User: Here are an antibody Fv and its target, a DUF3024 domain-containing protein from Betaproteobacteria. How does the starting design sit?

Target: MAFSEFELKRIEHIIGGYCINISPKDQVTWNLLHFDYDVDKQSITLVEVRPDWRDNTITRRSPFVKITYVKSSQIWKMYWLRQNLQWDRYEPCESVESLEEFVRVVSQDEYGCFFG

Starting design: VH: EVQLQESGPSLVKPSQTLSLTCSVTGDSVTNSIWSWIRKFPGNKLEYMGYIVSDEIMNYHPSLKSRISITRDTSKNQYYLQLNSVTTEDTATYYCASFLQDVWGAGTTVTVSS VL: DIVLTQSPATLSVTPGDSVSLSCRASQSVDGDLHWYQQKSHESPRLLIKYASTRESGIPSRFSGSGSGTDFTLSINSVETEDFGMYFCQQSLGRRHTFGGGTKLEIK

This is the structural model for those sequences.
């Protein structure tokens, strides 16, 4: 299932707003590294964006954390991307109840999994 | 031309906090991403971390619990703070730009009782 | 962590010799591999960025090649100022790492 238009607007406000807020403010630094998100079905994935080494007009998007909505339990399951490119449940906080809680958990990065 | 210069103590006692300053000239500290790298005795280099913004820093996972990288735009400086040092933290510490095309001169810090 | 293994650990040569230094990654780093030189009592200096792009001001006798896991720094006709340490470094993702280094010394 896909998110509704209302849900997508809410995601852009909270998750998109977070990505803008944590990204560099000046354009030169922003071009070197910034943050964004992707939506696929019921999942929201945060990505780090850098220039592609082959062509500076192309970017590489590197996922590092995602949440997947489980409608039956009205929770978000939280996953992090291991170095071997496998998604594992984020054991310190395996689920969150809201997008705002997700942003708090990612920002705290208590165990250095996302920004470490 | 961008130039970087480290400053701070050359001797720190075990269990204390190591605090280093990098002074940036020729550009604003807000105009790039800045890193700290150290070289151990025996010529081993370790990428310690970098600062993207006042909200986002990336640290080597083994240092996460005791490292802090911050910046001060009014002084055009950024800083390394490493808590609870041991003799294994004895190294030459470098500040450098994100892709390491500009390096400071380095400052040698010895951790000894 | 991505481990970079440099070989040989030490390379003894006479000025004028041509040499190749190896860097092998434990997993693919695509083209996000960089080469540095550090002479005695100096800071490291970037030589080659992104496997094969020579940094501005670096002599043309330095060149880099490779992608994925196997990378080579070549020095054609070593000069006396080239002796010192050479490090590779990968910048794929957020966990940057350095290789253990190769010492280039006079025979």
């Amino acid at each position: 299932m896909a998110f509704s238009e209302f849900e997508l607007k809410r995601i852009e406000h909270i998750i998109g707003g977070y990505c803008i807020n944590i990204s560099p403010k000046d354009q030169v630094t922003w071009n070197l590294l910034h943050f964004d998100y992707d939506v696929d079905k019921q999942s929201i994935t945060l990505v780090e964006v850098r220039p592609d080494w082959r062509d500076n007009t192309i970017t590489r998007r590197s996922p590092f954390v995602k949440i997947t909505y489980v409608k039956s339990s009205q929770i978000w399951k939280m996953y992090w991307l291991r170095q071997n490119l496998q998604w594992d449940r984020y054991e310190p906080c395996e689920s969150v109840e809201s997008l705002e809680e997700f942003v708090r958990v990612v920002s705290q990065d208590e165990y250095g999994c996302f920004f470490g | 031309e961008v130039q970087l210069q480290e400053s701070g103590p050359s001797l720190v006692k075990p269990s204390q906090t190591l605090s280093l300053t990098c002074s940036v000239t020729g550009d604003s500290v807000t105009n790039s991403i800045w890193s700290w790298i150290r070289k151990f005795p025996g010529n081993k280099l370790e990428y310690m971390g970098y600062i993207v913004s006042d909200e986002i820093m990336n640290y080597h996972p083994s240092l996460k619990s005791r490292i802090s990288i911050t910046r001060d735009t009014s002084k055009n400086q950024y800083y390394l703070q490493l808590n609870s040092v041991t003799t294994e933290d004895t190294a030459t510490y470098y500040c450098a730009s994100f892709l390491q095309d500009v390096w400071g001169a380095g400052t040698t810090v010895t951790v000894s009782s | 962590d991505i481990v970079l293994t440099q070989s040989p650990a030490t390379l003894s040569v006479t000025p004028g010799d041509s040499v190749s230094l190896s860097c092998r990654a434990s997993q693919s780093v695509d083209g996000d591999l960089h080469w540095y030189q550090q002479k005695s009592h100096e800071s490291p200096r970037l030589l080659i960025k992104y496997a094969s792009t020579r940094e501005s001001g670096i002599p043309s006798r330095f060149s880099g090649s490779g992608s994925g896991t196997d990378f080579t720094l070549s020095i054609n006709s070593v000069e006396t100022e080239d002796f010192g340490m050479y490090f590779c470094q990968q910048s794929l993702g957020r966990r940057h790492t350095f290789g253990g280094g190769t010492k280039l010394e006079i025979k």

Model: The structures and binding effects described here are computed estimates that experiments would have to confirm. Numbering runs sequentially along each chain.

Heavy-chain CDR-H1 lies against target Thr29 and Leu33, while CDR-H2 covers a hydrophobic patch that includes Ile22, Pro24, Phe35 and Phe115. Light-chain CDR-L3 reaches target Arg50 and the C-terminal tail, and light-chain Asp30 and Asp32 form salt bridges with target Arg54 and Arg60.

User: What does heavy-chain Y59L do in CDR-H2?

Model: Predicted affinity is essentially unchanged, so the starting design remains the current lead. Tyr59 makes a backbone-to-backbone hydrogen bond with target Phe115. Leucine keeps that bond, which probably explains why the swap is tolerated.

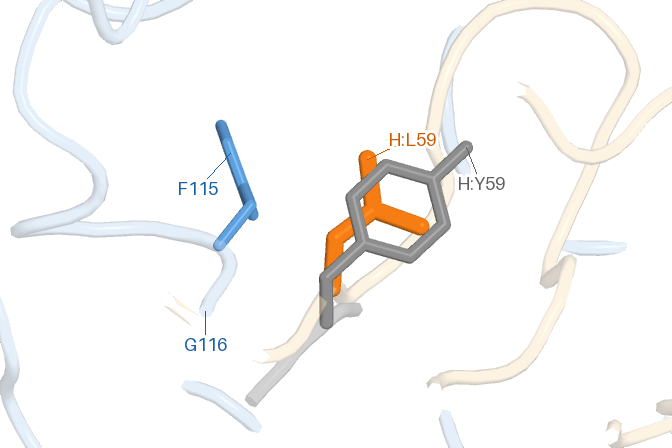
Heavy-chain Y59L beside target Phe115 and Gly116, with the old side chain gray, the new one orange and target residues blue. Only one of the repeated predictions is pictured each time, with dashes for its possible hydrogen bonds; only those that persist from model to model count as bonds in the text.

User: And light-chain R94I, in CDR-L3?

Model: It ranks worse and is dropped. Arg94 packs against target Glu48, Phe64 and Phe114 and hydrogen-bonds to the Phe114 backbone. Short, branched isoleucine may lack the reach for this site, but the mutant's placement is too uncertain to say what it touches.

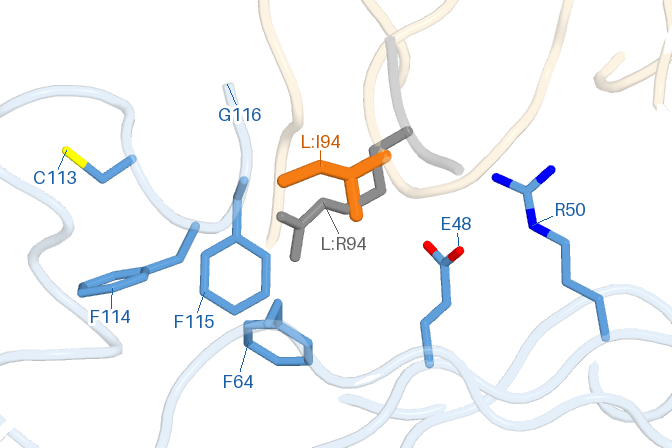
Light-chain R94I with target residues including Glu48, Phe64 and Phe114.

User: How does heavy-chain N31R/N58S fare?

Model: The pair is predicted to boost binding and becomes the current lead. In CDR-H1, Asn31 makes a backbone hydrogen bond to target Thr29, whereas Arg31 forms a salt bridge with Asp26 and rests on Val28. In CDR-H2, Ser58 replaces asparagine's packing on target Phe115 with a hydrogen bond to its backbone. Heavy-chain Tyr50 loses touch with target Leu33. Either new polar interaction could help, and this step cannot separate them.

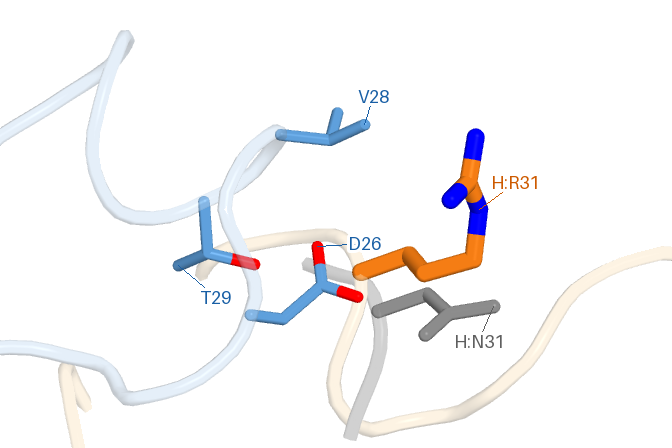
Heavy-chain N31R with target Asp26, Val28 and Thr29.

User: What about heavy-chain S32N, next door in CDR-H1?

Model: It comes out ahead in the prediction and is carried forward. Serine and asparagine make the same backbone hydrogen bond to target Thr29. Elsewhere, light-chain Arg94 loses its packing on target Glu48 and Phe64, and light-chain Arg95 its bond to the Gly112 backbone. The contacts do not explain the gain.

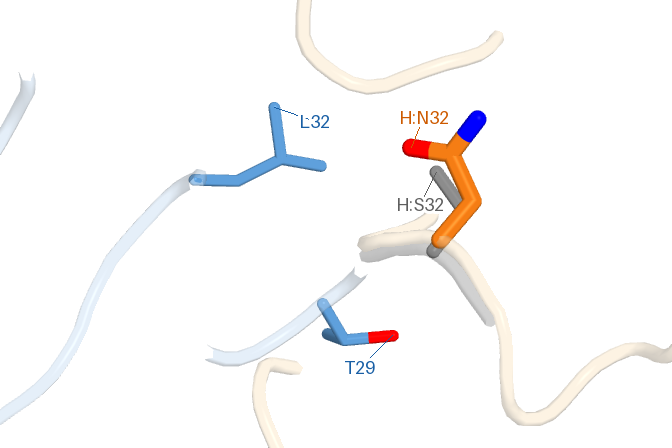
Heavy-chain S32N near target Thr29 and Leu32.

User: What happens with heavy-chain M57R in CDR-H2?

Model: Predicted affinity is lower, so Met57 stays. Both side chains only graze target Phe115, and light-chain Asp30 actually gains a hydrogen bond to target Trp53. An added charge with no partner may be the cost, though the contacts offer no clear cause.

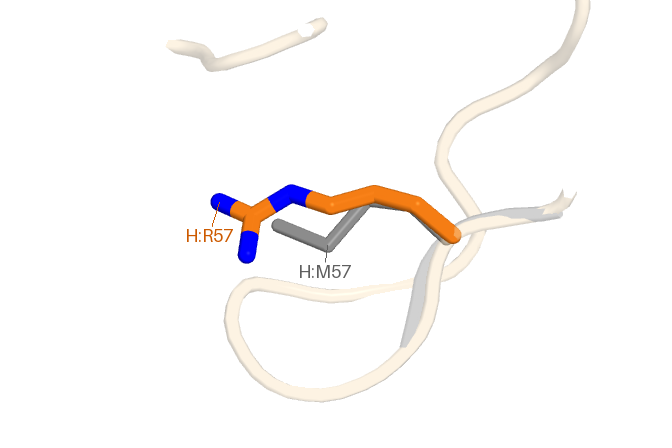
Heavy-chain M57R, with no target residue close enough to be drawn.

User: And heavy-chain E55N, in the same loop?

Model: This mutation is computed to be unfavorable and is set aside. Glu55 leans on target Ile22, while Asn55 makes no lasting contact. Glutamate's extra methylene may let it reach that nonpolar surface, although the swap also removes a charge.

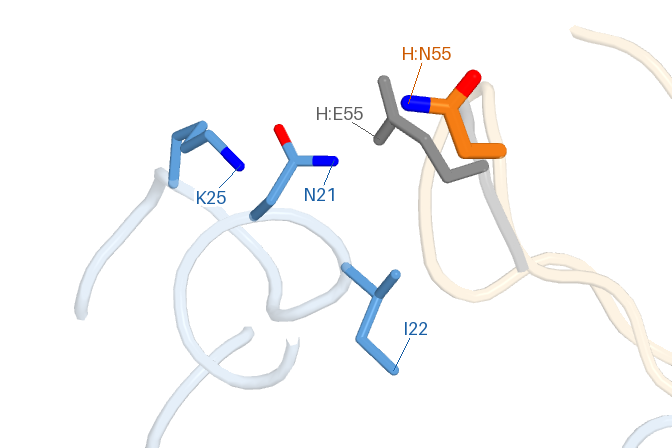
Heavy-chain E55N near target Asn21, Ile22 and Lys25.

User: What if heavy-chain I56F is combined with light-chain D30G?

Model: The prediction is about level, and neither is kept. Phe56 covers target Ile22, Phe35 and Phe115 just as isoleucine does. In CDR-L1, Gly30 gives up aspartate's salt bridge to target Arg54 and holds nothing steadily. Heavy-chain Lys64, in the framework, gains contacts along target Gln108 to Glu110. The patch seems to accept an aromatic ring, but gains and losses may be cancelling.

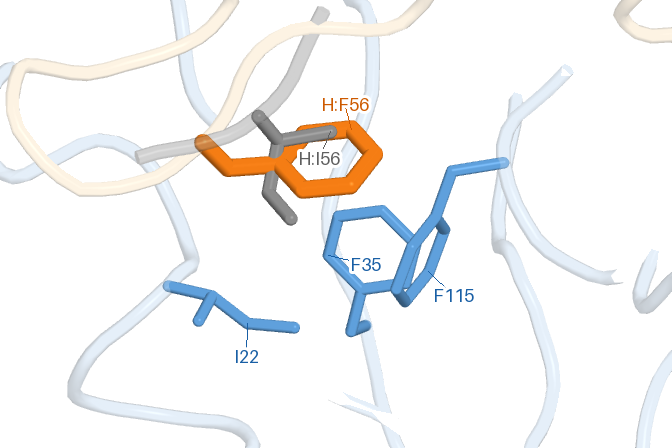
Heavy-chain I56F with target Ile22, Phe35 and Phe115.

User: How about heavy-chain Y50W/V52T, both in CDR-H2?

Model: It ranks far worse and is discarded. Tyr50 hydrogen-bonds to target Arg50, whereas tryptophan, lacking the hydroxyl, packs on Leu33 instead. Val52 rests on target Pro24 and Leu33; threonine keeps Pro24 but trades Leu33 for a hydrogen bond to the Ile22 backbone.

Nearby, heavy-chain Ser53 and Glu55 let go of target Ile22, and heavy-chain Ile56 loses Phe35. Despite new contacts elsewhere, the added bulk and polarity seem to unsettle the loop, though neither mutation can be blamed alone.

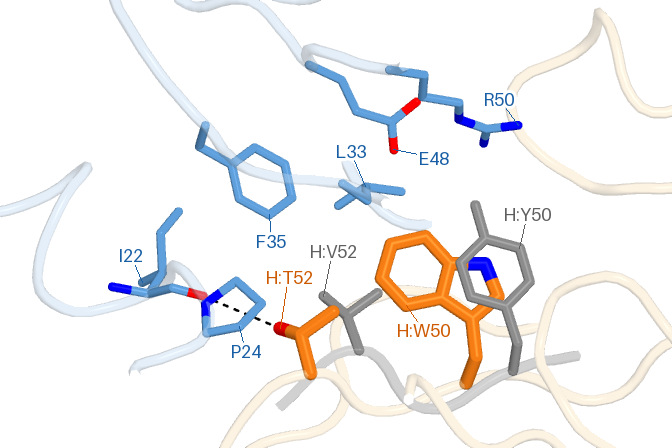
Heavy-chain Y50W/V52T with target residues including Ile22, Pro24, Leu33 and Arg50.

User: What does heavy-chain L99Y do in CDR-H3?

Model: It is predicted to diminish binding, so leucine stays. Leu99 has no stable contact in the current lead, while Tyr99 reaches target Leu32. Heavy-chain Phe98 and light-chain Arg94 also gain contacts, but light-chain Gly93 loses its backbone hydrogen bond to target Arg50. The larger ring may shift the fit around Arg50; extra contacts alone do not ensure a better design.

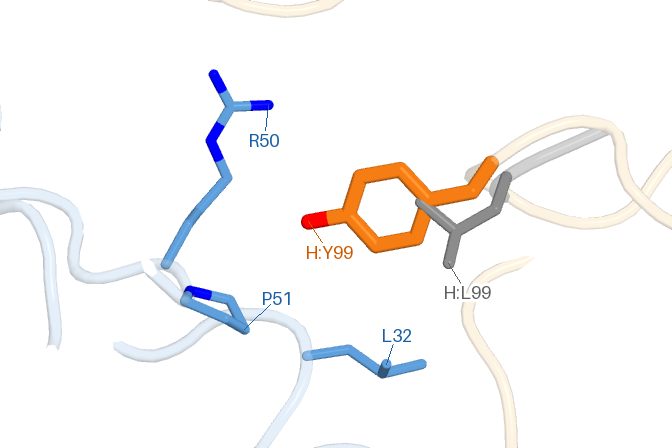
Heavy-chain L99Y with target Leu32, Arg50 and Pro51.

User: And heavy-chain I56L?

Model: Predicted affinity is higher, making this the current lead. Leucine packs on the same target residues as isoleucine: Ile22, Phe35 and Phe115. Heavy-chain Tyr59 regains its backbone bond with target Phe115, and heavy-chain Lys64 bonds to the Asp109 backbone. Moving the side-chain branch one carbon outward plausibly seats the loop better.

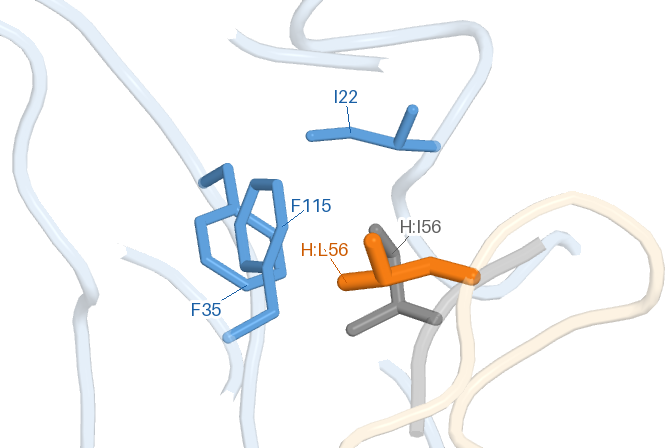
Heavy-chain I56L with target Ile22, Phe35 and Phe115.

User: What about light-chain L92F in CDR-L3?

Model: It ranks about the same and is not adopted. Leu92 only brushes target Arg60, while Phe92 packs against it. Aromatic rings can pair well with arginine, but this contact brings no clear predicted benefit.

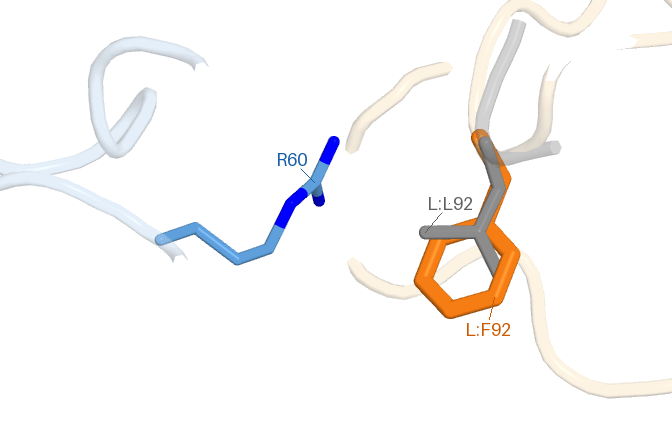
Light-chain L92F beside target Arg60.

User: How does light-chain D30E/R94M compare?

Model: The computed effect is neutral, so the current lead stands. Asp30 pairs with target Arg54; the longer glutamate pairs with Arg60 instead and packs on Trp53. Arg94 here has a salt bridge to target Glu48, a bond to the Phe114 backbone and packing on Phe64, Phe114 and Phe115. Met94 has only packing, against Phe35, Glu48 and Phe115.

Given the isoleucine result, length and flexibility may matter more than charge at this position, although Glu30 could be masking a loss.

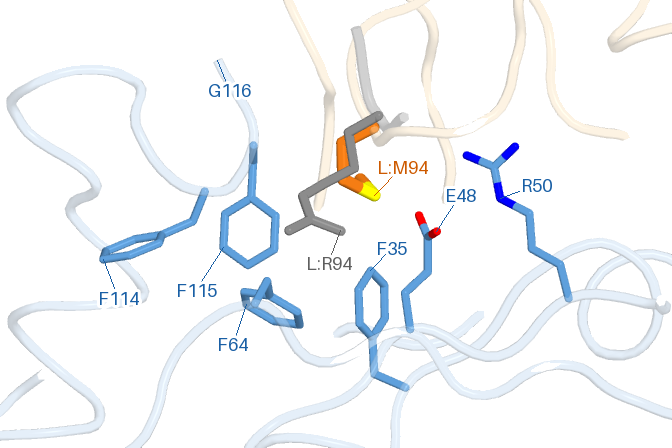
Light-chain R94M with target residues including Phe35, Glu48, Phe114 and Phe115.

User: What about heavy-chain N32A with light-chain S91W?

Model: That combination comes out behind in the prediction and is dropped. Ala32 keeps the backbone hydrogen bond to target Thr29, and Trp91, in CDR-L3, keeps the one to Arg50. Heavy-chain Arg31 gains a backbone bond to target Thr29 but leaves Val28, and light-chain Asp1 loses its bond to target Gln83. Losing asparagine or crowding in tryptophan could be responsible; the contacts do not settle which.

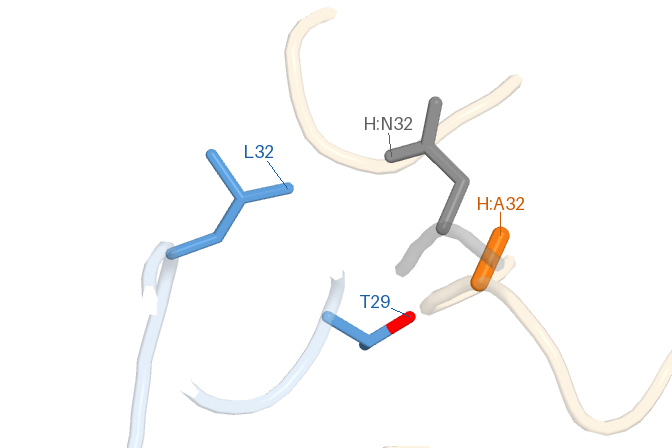
Heavy-chain N32A near target Thr29 and Leu32.

User: And heavy-chain L56G?

Model: Predicted affinity is far lower, and Leu56 stays. Without a side chain, glycine loses the packing on target Ile22, Phe35 and Phe115. Heavy-chain Ser53 and Glu55 also detach from target Ile22, and heavy-chain Met57 moving onto Phe35 does not rescue the design. Alongside the isoleucine and phenylalanine results, this suggests that a sizable hydrophobic side chain here anchors the loop.

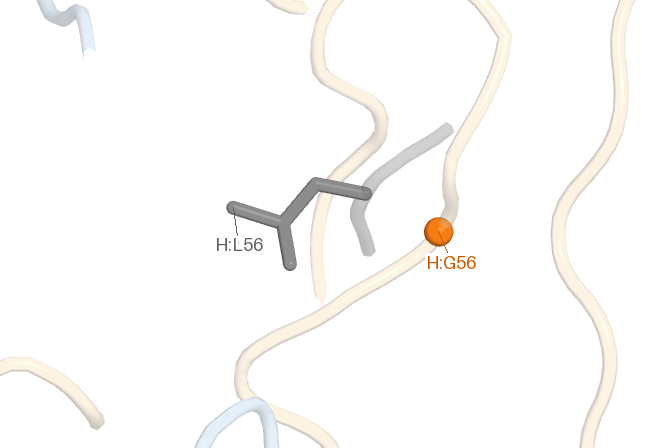
Heavy-chain L56G, with the old binder laid onto the new pose and no target residue close enough to be drawn.

User: What comes of heavy-chain R31L with light-chain Y50F?

Model: The ranking barely moves, and neither is carried forward. Leu31 touches target Asp26 but lacks arginine's salt bridge and its Val28 contact. In CDR-L2, Phe50 packs on target Trp53 as tyrosine does. Unless the effects offset each other, neither that salt bridge nor the hydroxyl appears essential.

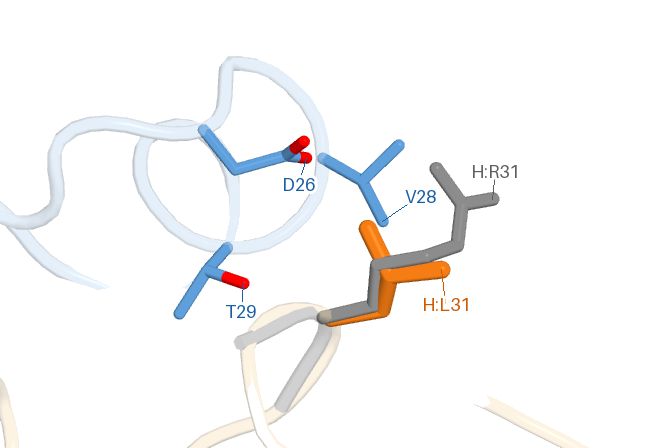
Heavy-chain R31L with target Asp26, Val28 and Thr29.

User: And heavy-chain V52F with light-chain D32E?

Model: Together they are computed to be unfavorable and are left out. Phe52 keeps valine's contact with target Leu33 but loses Pro24. In CDR-L1, Glu32 preserves the salt bridge to target Arg60 and adds packing on Trp53. Heavy-chain Ile33 loses target Leu33, and heavy-chain Tyr59 its backbone bond with Phe115. An oversized ring at position 52 is a plausible cause, but it is not tested alone.

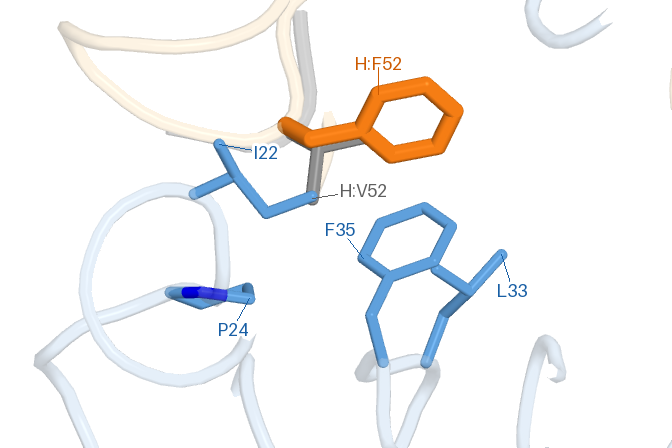
Heavy-chain V52F with target Ile22, Pro24, Leu33 and Phe35.

User: What does heavy-chain Q100G with light-chain G93L do?

Model: It ranks better and becomes the current lead. In CDR-H3, neither Gln100 nor Gly100 holds the target. In CDR-L3, Gly93 now only skims target Arg50, whereas Leu93 packs on Gln83. Heavy-chain Tyr59 also gains a hydrogen bond to target Asp109 and packing on Phe115 and Gly116. The added packing may help, but so might a more flexible CDR-H3, so the credit belongs to the pair.

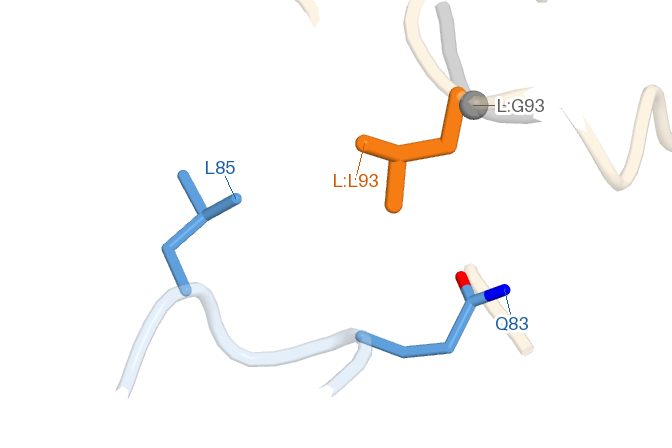
Light-chain G93L with target Gln83 and Leu85.

User: Which design is best overall, and what does this target want?

Model: That latest lead, carrying heavy-chain N31R/S32N/I56L/N58S/Q100G and light-chain G93L, ranks far better than the start and has a confidently predicted interface.

Final design: VH: EVQLQESGPSLVKPSQTLSLTCSVTGDSVTRNIWSWIRKFPGNKLEYMGYIVSDELMSYHPSLKSRISITRDTSKNQYYLQLNSVTTEDTATYYCASFLGDVWGAGTTVTVSS VL: DIVLTQSPATLSVTPGDSVSLSCRASQSVDGDLHWYQQKSHESPRLLIKYASTRESGIPSRFSGSGSGTDFTLSINSVETEDFGMYFCQQSLLRRHTFGGGTKLEIK

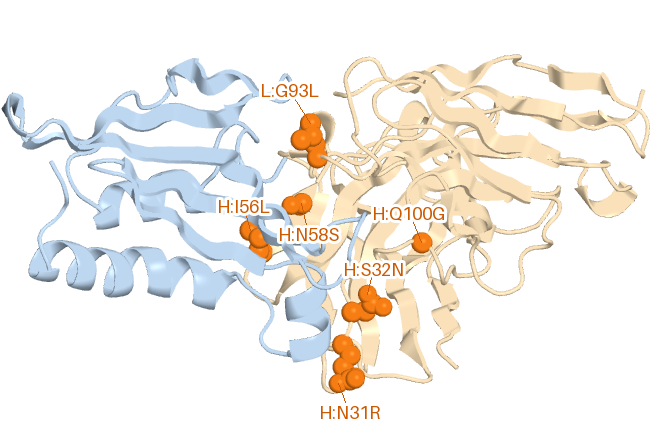
The whole final complex, with the target pale blue, the binder pale orange and side chains that differ from the start as orange spheres.

The predictions favor a sizable hydrophobic side chain at heavy-chain 56, with leucine the best tried, against target Ile22, Phe35 and Phe115. Around it, they favor keeping compact heavy-chain Val52 on Pro24 and Leu33, Glu55 by Ile22, and Tyr50 bonded to target Arg50. Heavy-chain Asn32 is preferred beside target Thr29, for unclear reasons.

The target's tail offers backbone hydrogen bonds to heavy-chain Ser58 and Tyr59 and light-chain Arg94 and Arg95, and light-chain 94 seems to need a long, flexible side chain. The best design also sets an acidic light-chain 32 against target Arg60 and an aromatic light-chain 50 against Trp53. Heavy-chain Arg31, Ser58 and Gly100 and light-chain Leu93 have support only from paired mutations.

The predictions argue against glycine at heavy-chain 56, asparagine at 55, arginine at 57, tyrosine at 99 and isoleucine at light-chain 94. On paired evidence, they also caution against bulky rings at heavy-chain 52 and tryptophan at heavy-chain 50 or light-chain 91.